# Edits to a minibinder against S-adenosylmethionine tRNA ribosyltransferase

The target was a bacterial S-adenosylmethionine tRNA ribosyltransferase.

Target sequence: MGTLEDMVIAACVLEMARERGPGKTLCPSEVARRLDPEDWEPLMPRVRLAAAKLAAERKVRVTQQGVEVDPLLVSGPFRIGVVAAE

Starting binder: SEGDYDDLSPEEIERRIDRLERAADSAKLRQLVRELREHLERFRRRARERRGRTRRARREVRRELRRLRHLLRGLTKIMREAAEERRRERRRQ

All structures and binding effects described here were computed, and none is an experimental finding.

Design 1. In the model, L36H, R63K and L71Y left the binder far worse at binding than the starting design, the first incumbent. Binder Leu36 (helix 3) and Leu71 (helix 4) had both rested against target Leu4, with Leu71 also reaching Glu5 and Val8, while binder Arg63 had only grazed target Asp36 and Asp39. The variant could not be placed reliably. Two more polar rings may have fitted poorly around Leu4.

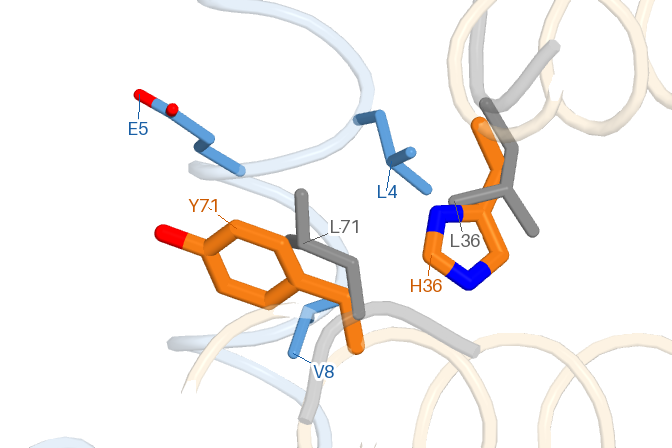
Binder edits L71Y and L36H near target Leu4, Glu5 and Val8, with old side chains in gray, new ones in orange and target residues in blue. Each close-up shows one of several predicted models, with close polar atoms joined by dashes; the text goes by what most predictions agree on, which may be fewer bonds.

Design 2. The predicted effect of L36R, R66E and L75I was severely detrimental. Binder Leu36 and Leu75 had contacted target Leu4, and binder Arg66 had formed a salt bridge with target Glu38. No dependable complex emerged. Placing a charge beside a leucine and turning an ion pair repulsive were both plausible causes.

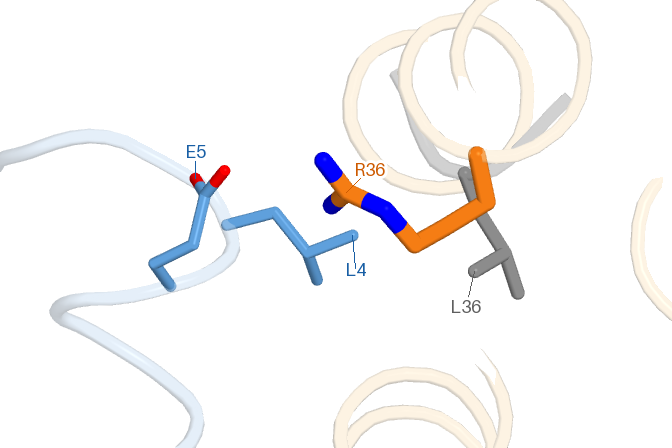
L36R near target Leu4 and Glu5, with the variant superimposed on the earlier design's pose.

Design 3. The variant with E35L, R63S and R67K showed greatly reduced predicted binding. Binder Glu35 had hydrogen-bonded to the backbone of target Leu4, which a leucine side chain cannot do. Binder Arg67 had paired with target Glu5, whereas Arg63 had been peripheral. The variant's placement was uncertain, and the three edits could not be judged separately.

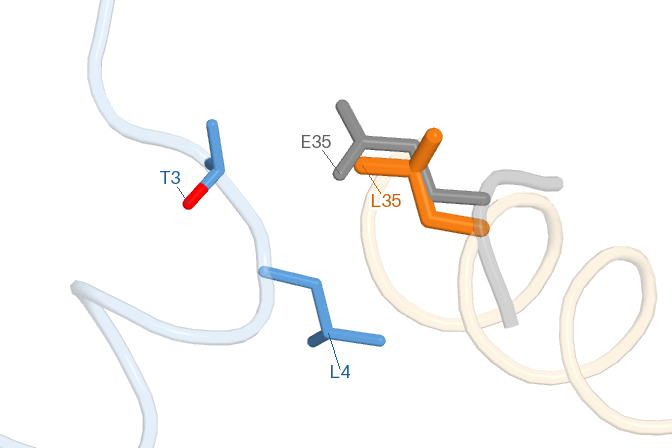
E35L near target Thr3 and Leu4.

Design 4. With H39Q and R67K on the binder, computed binding was about level with the incumbent. Binder His39 had hydrogen-bonded to target Glu5, while Gln39 lay against target Met1 instead. Lys67 only brushed Glu5, where Arg67 had made a salt bridge. Both polar links to Glu5 therefore seemed dispensable in this setting. The incumbent was retained.

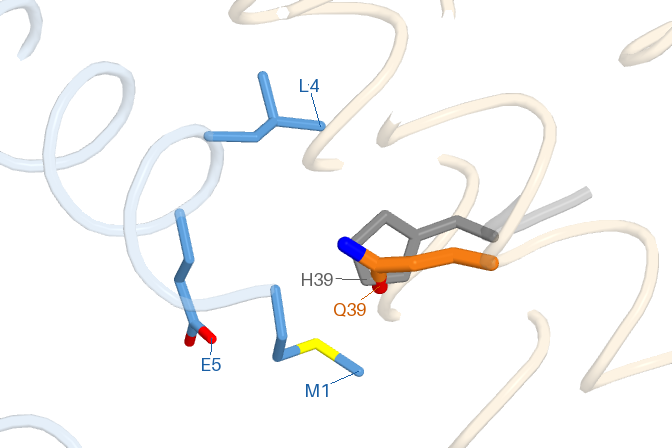
H39Q near target Met1, Leu4 and Glu5.

Design 5. Introduced together, E35D, L36F and R66E were a predicted setback. Binder Asp35 and Phe36 both still contacted target Leu4, but the shorter acid lost the backbone hydrogen bond made by Glu35. Binder Glu66 faced target Glu38 with a negative charge, replacing a salt bridge. Either polar change could have accounted for the decline, and a cost from the larger Phe36 was not excluded.

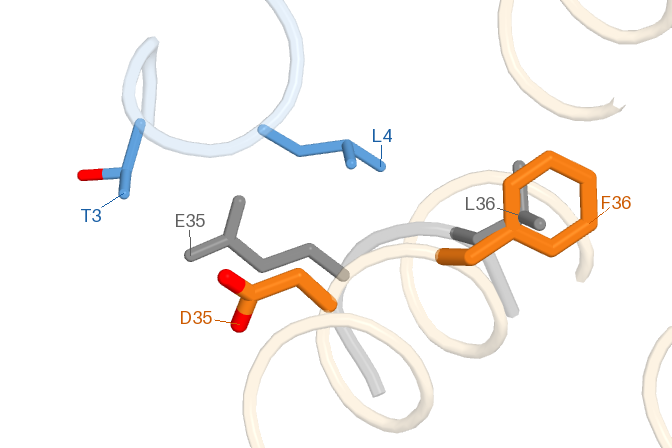
E35D and L36F near target Thr3 and Leu4.

Design 6. The complex carrying L32R, R63N and I78T was predicted to bind far less tightly than the incumbent. Binder Leu32 had covered target Leu4 and Met7, and binder Ile78 had covered Met7, Val8 and Ala11. Arg63 had contributed little contact. The model found no trustworthy arrangement, possibly because charged and polar groups now faced this hydrophobic side of the target helix.

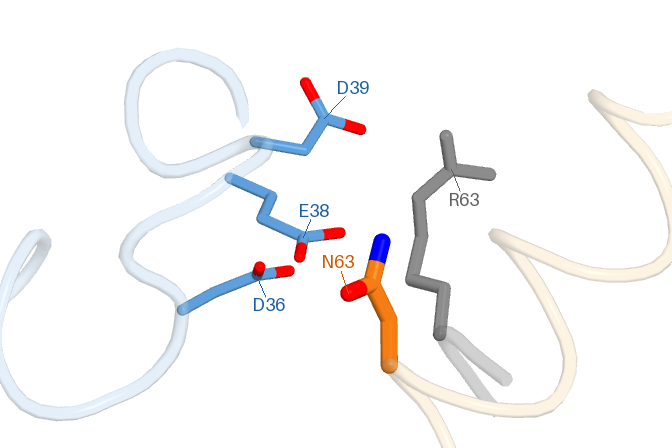
R63N near target Asp36, Glu38 and Asp39.

Design 7. H39N and L71Y appeared, in the model, to make binding worse. Binder Asn39 lost the hydrogen bond from His39 to target Glu5 and merely skimmed Met1. Binder Tyr71 kept the leucine's contacts with target Leu4, Glu5 and Val8 and added a hydrogen bond to Glu5, while binder Arg67 gained a salt bridge with target Asp36. These contacts did not readily explain the decline.

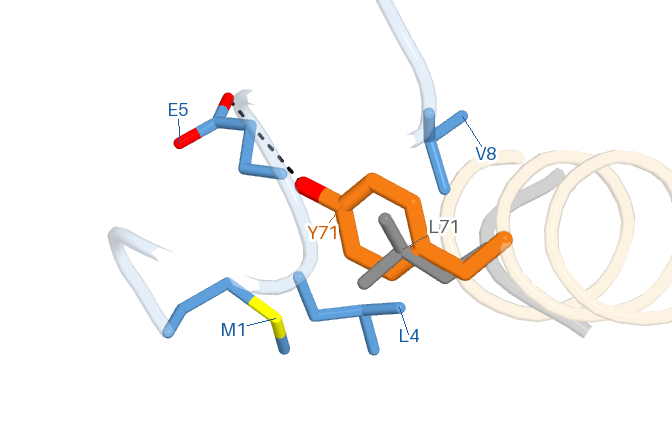
L71Y near target Met1, Leu4, Glu5 and Val8.

Design 8. The computed effect of R63L and L75I was detrimental. Binder Arg63 had been at the margin of target Asp36 and Asp39, and Leu63 was similarly marginal to Glu38. Binder Ile75 touched target Leu4 as Leu75 had. With so little change in contacts, the cause was unclear, although losing a positive charge near an acidic loop, or adding a β-branched residue to helix 4, may have mattered.

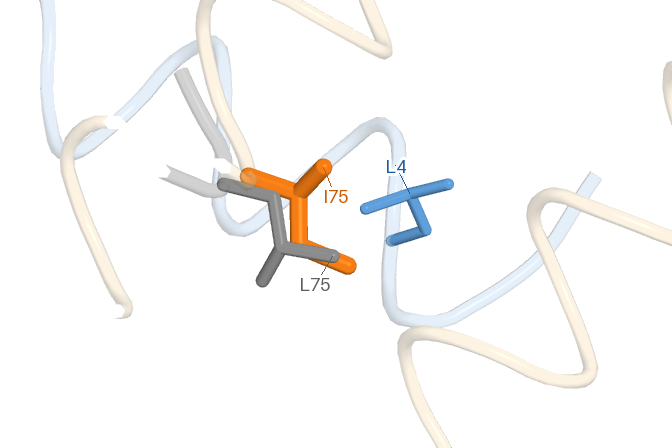
L75I near target Leu4.

Design 9. The variant with H70T and E81F, both in helix 4, showed improved predicted binding. Binder Thr70 stayed against target Leu35 but gave up the hydrogen bond from His70 to that residue's backbone. Binder Glu81 had only grazed target Arg18, and Phe81 made no consistent contact. The contacts thus left the gain unexplained, and neither edit could be credited alone. Both were carried forward in the new incumbent.

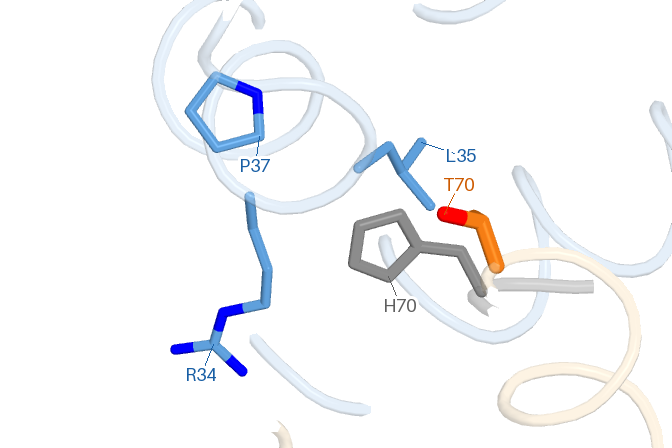
H70T near target Arg34, Leu35 and Pro37.

Design 10. With L36H, R73K and K77N on the binder, predicted binding fell far below the incumbent. Binder His36 still touched target Leu4, though with a more polar side chain. Binder Lys73 came near the similarly charged target Arg34, where Arg73 had made no lasting contact. Binder Asn77 offered target Glu15 a hydrogen bond in place of a salt bridge, and binder Arg66 lost its packing against target Glu38. Poorer charge pairing and a less hydrophobic surface probably both contributed.

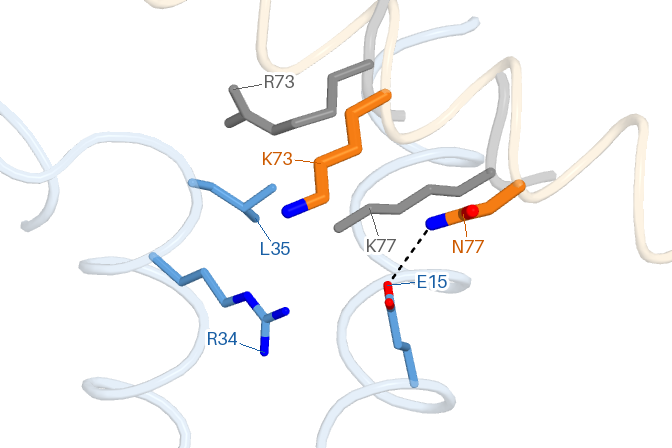
K77N and R73K near target Glu15, Arg34 and Leu35.

Design 11. Introduced into the incumbent, K28Q, I78V and E89R were a predicted improvement. Binder Gln28, like Lys28 in the incumbent, only skimmed target Met7, and position 89 had no regular target contact before or after. Binder Val78 kept target Met7 but lost Val8 and Ala11, and binder Phe81 now reached Ala11, perhaps helped by its smaller neighbor. Binder Glu2 gained a salt bridge with target Arg34 while approaching the negative Glu15. Binder Arg66 lost a bridge to target Asp36 and packing with Glu38, and Leu71 lost Val8. No single edit could be credited, and all three entered the new incumbent.

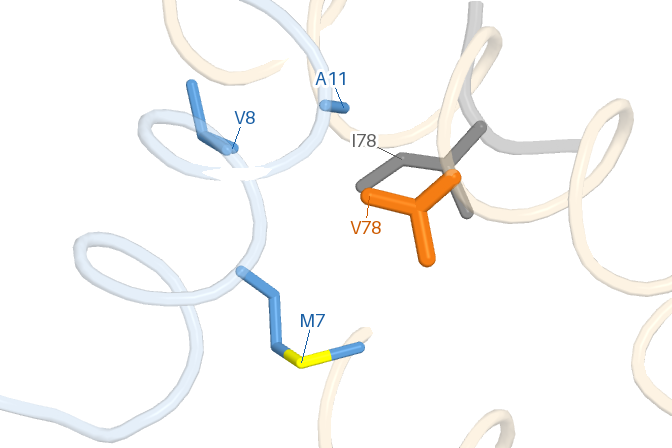
I78V near target Met7, Val8 and Ala11.

Design 12. The complex with Q28Y, L71H and K77R was expected to bind much less tightly than the incumbent. Binder Tyr28 made fuller contact with target Met7, but His71 lost the leucine's contact with target Leu4, keeping only Glu5. Binder Arg77 preserved the bridge to target Glu15 yet came near the positive Arg34, and binder Glu2 lost both its bridge to Arg34 and its proximity to Glu15. Exposure of Leu4 and repulsion at Arg34 were possible causes.

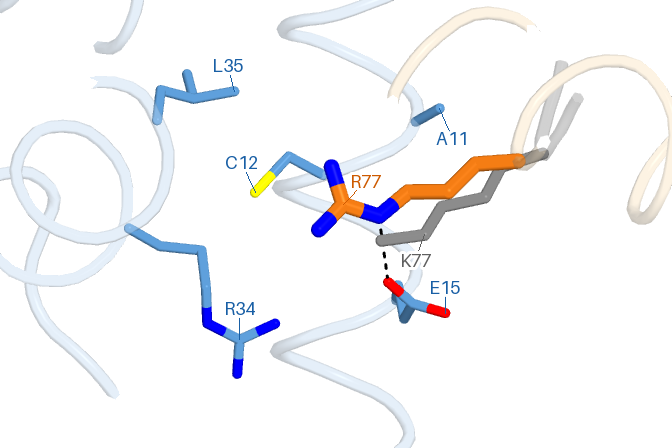
K77R near target Ala11, Cys12, Glu15, Arg34 and Leu35.

Design 13. In the model, R63E, R66A and K77Y left the binder far worse at binding. In the incumbent, binder Arg63 formed salt bridges with target Asp36 and Asp39, Arg66 with Glu38, and Lys77 with Glu15. All were lost, as was the link from binder Glu2 to target Arg34, and the binder settled in a different position. Glu63 and Ala66 made no stable contacts, while Tyr77 lay against target Met16 and Arg34 and hydrogen-bonded to Glu19. These new contacts apparently could not replace the ion pairs.

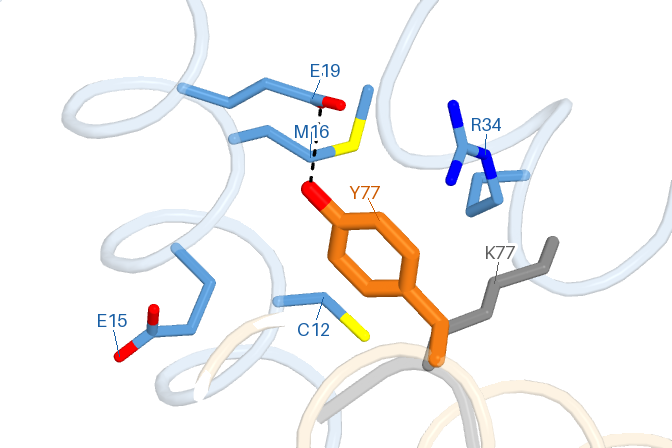
K77Y near target Cys12, Glu15, Met16, Glu19 and Arg34, with the old binder superimposed on the new pose.

Design 14. The modelled effect of E2H, R67N and L71I was strongly detrimental. Binder Glu2, in helix 1, had paired with target Arg34 despite lying near Glu15 and Glu19. Binder Arg67 had bridged to target Glu5, and Leu71 had contacted Leu4 and Glu5. No reliable complex was obtained. Removing two ion pairs while reshaping a contact with Leu4 may have been too much together.

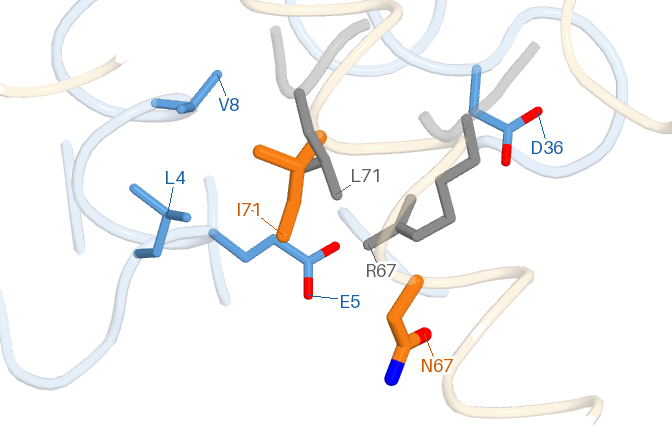
L71I and R67N near target Leu4, Glu5, Val8 and Asp36.

Design 15. The variant with E2N and E35M showed sharply reduced predicted binding and could not be positioned with certainty. Binder Asn2 lacked the charge that had paired with target Arg34. Binder Glu35 had hydrogen-bonded to the backbone of target Thr3 and Leu4, at the start of a helix, where exposed amide groups suit a carboxylate. Methionine probably could not fill that capping role.

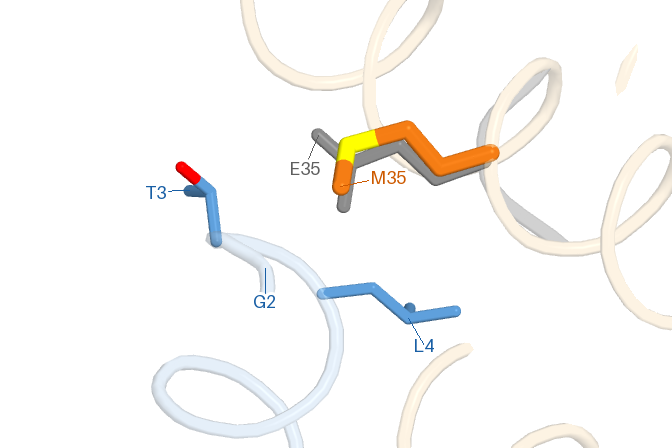
E35M near target Gly2, Thr3 and Leu4, with the variant superimposed on the earlier design's pose.

Design 16. With E35L and R67K on the binder, computed binding dropped far below the incumbent, and the placement was again unresolved. Binder Glu35 had bonded to the backbone of target Thr3 and Leu4, and Arg67 had paired with Glu5. Because R67K had been tolerated in design 4, albeit in a different background, loss of the Glu35 hydrogen bonds was the likelier cause.

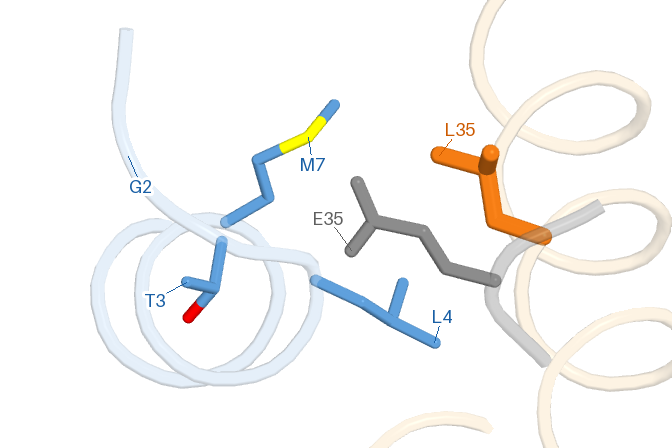
E35L near target Gly2, Thr3, Leu4 and Met7.

Design 11 was the best overall, carrying K28Q, H70T, I78V, E81F and E89R. It was predicted to bind far better than the starting design, and its interface was modelled with confidence.

Final binder: SEGDYDDLSPEEIERRIDRLERAADSAQLRQLVRELREHLERFRRRARERRGRTRRARREVRRELRRLRTLLRGLTKVMRFAAEERRRRRRRQ

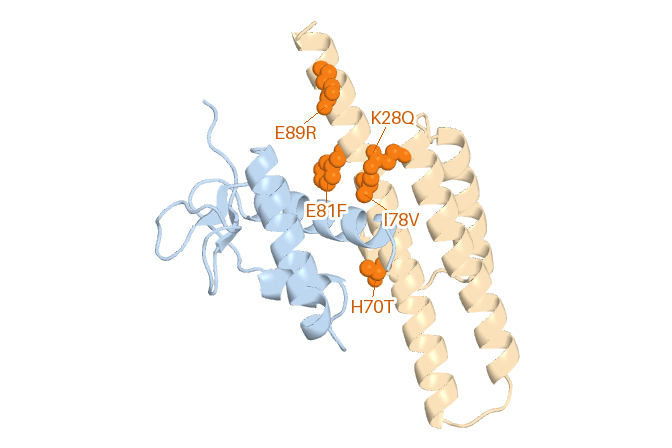
The whole final complex, with the target in pale blue, the binder in pale orange and side chains that differ from the start as orange spheres.

The predictions favored a hydrophobic core of binder Leu32, Leu36, Leu71 and Leu75 around target Leu4, with Glu35 capping the backbone of target Thr3 and Leu4. Every design that replaced one of these five fared worse, although always alongside other edits. Further along, the favored binder placed a small Val78 against target Met7, Thr70 against Leu35, and an aromatic Phe81 across Ala11, Leu14, Glu15 and Arg18.

Around that core, the predictions favored complementary charges: binder Arg63 and Arg66 opposite target Asp36, Glu38 and Asp39, Lys77 opposite Glu15, and the acidic Glu2 and Glu84 opposite Arg34 and Arg18, respectively. Binder Arg67 paired with target Glu5, though that link seemed less essential. The predictions argued against polar or charged replacements for the core leucines, a shorter or nonpolar side chain at binder position 35, acids facing the target's acidic loop, and positive charge crowding target Arg34.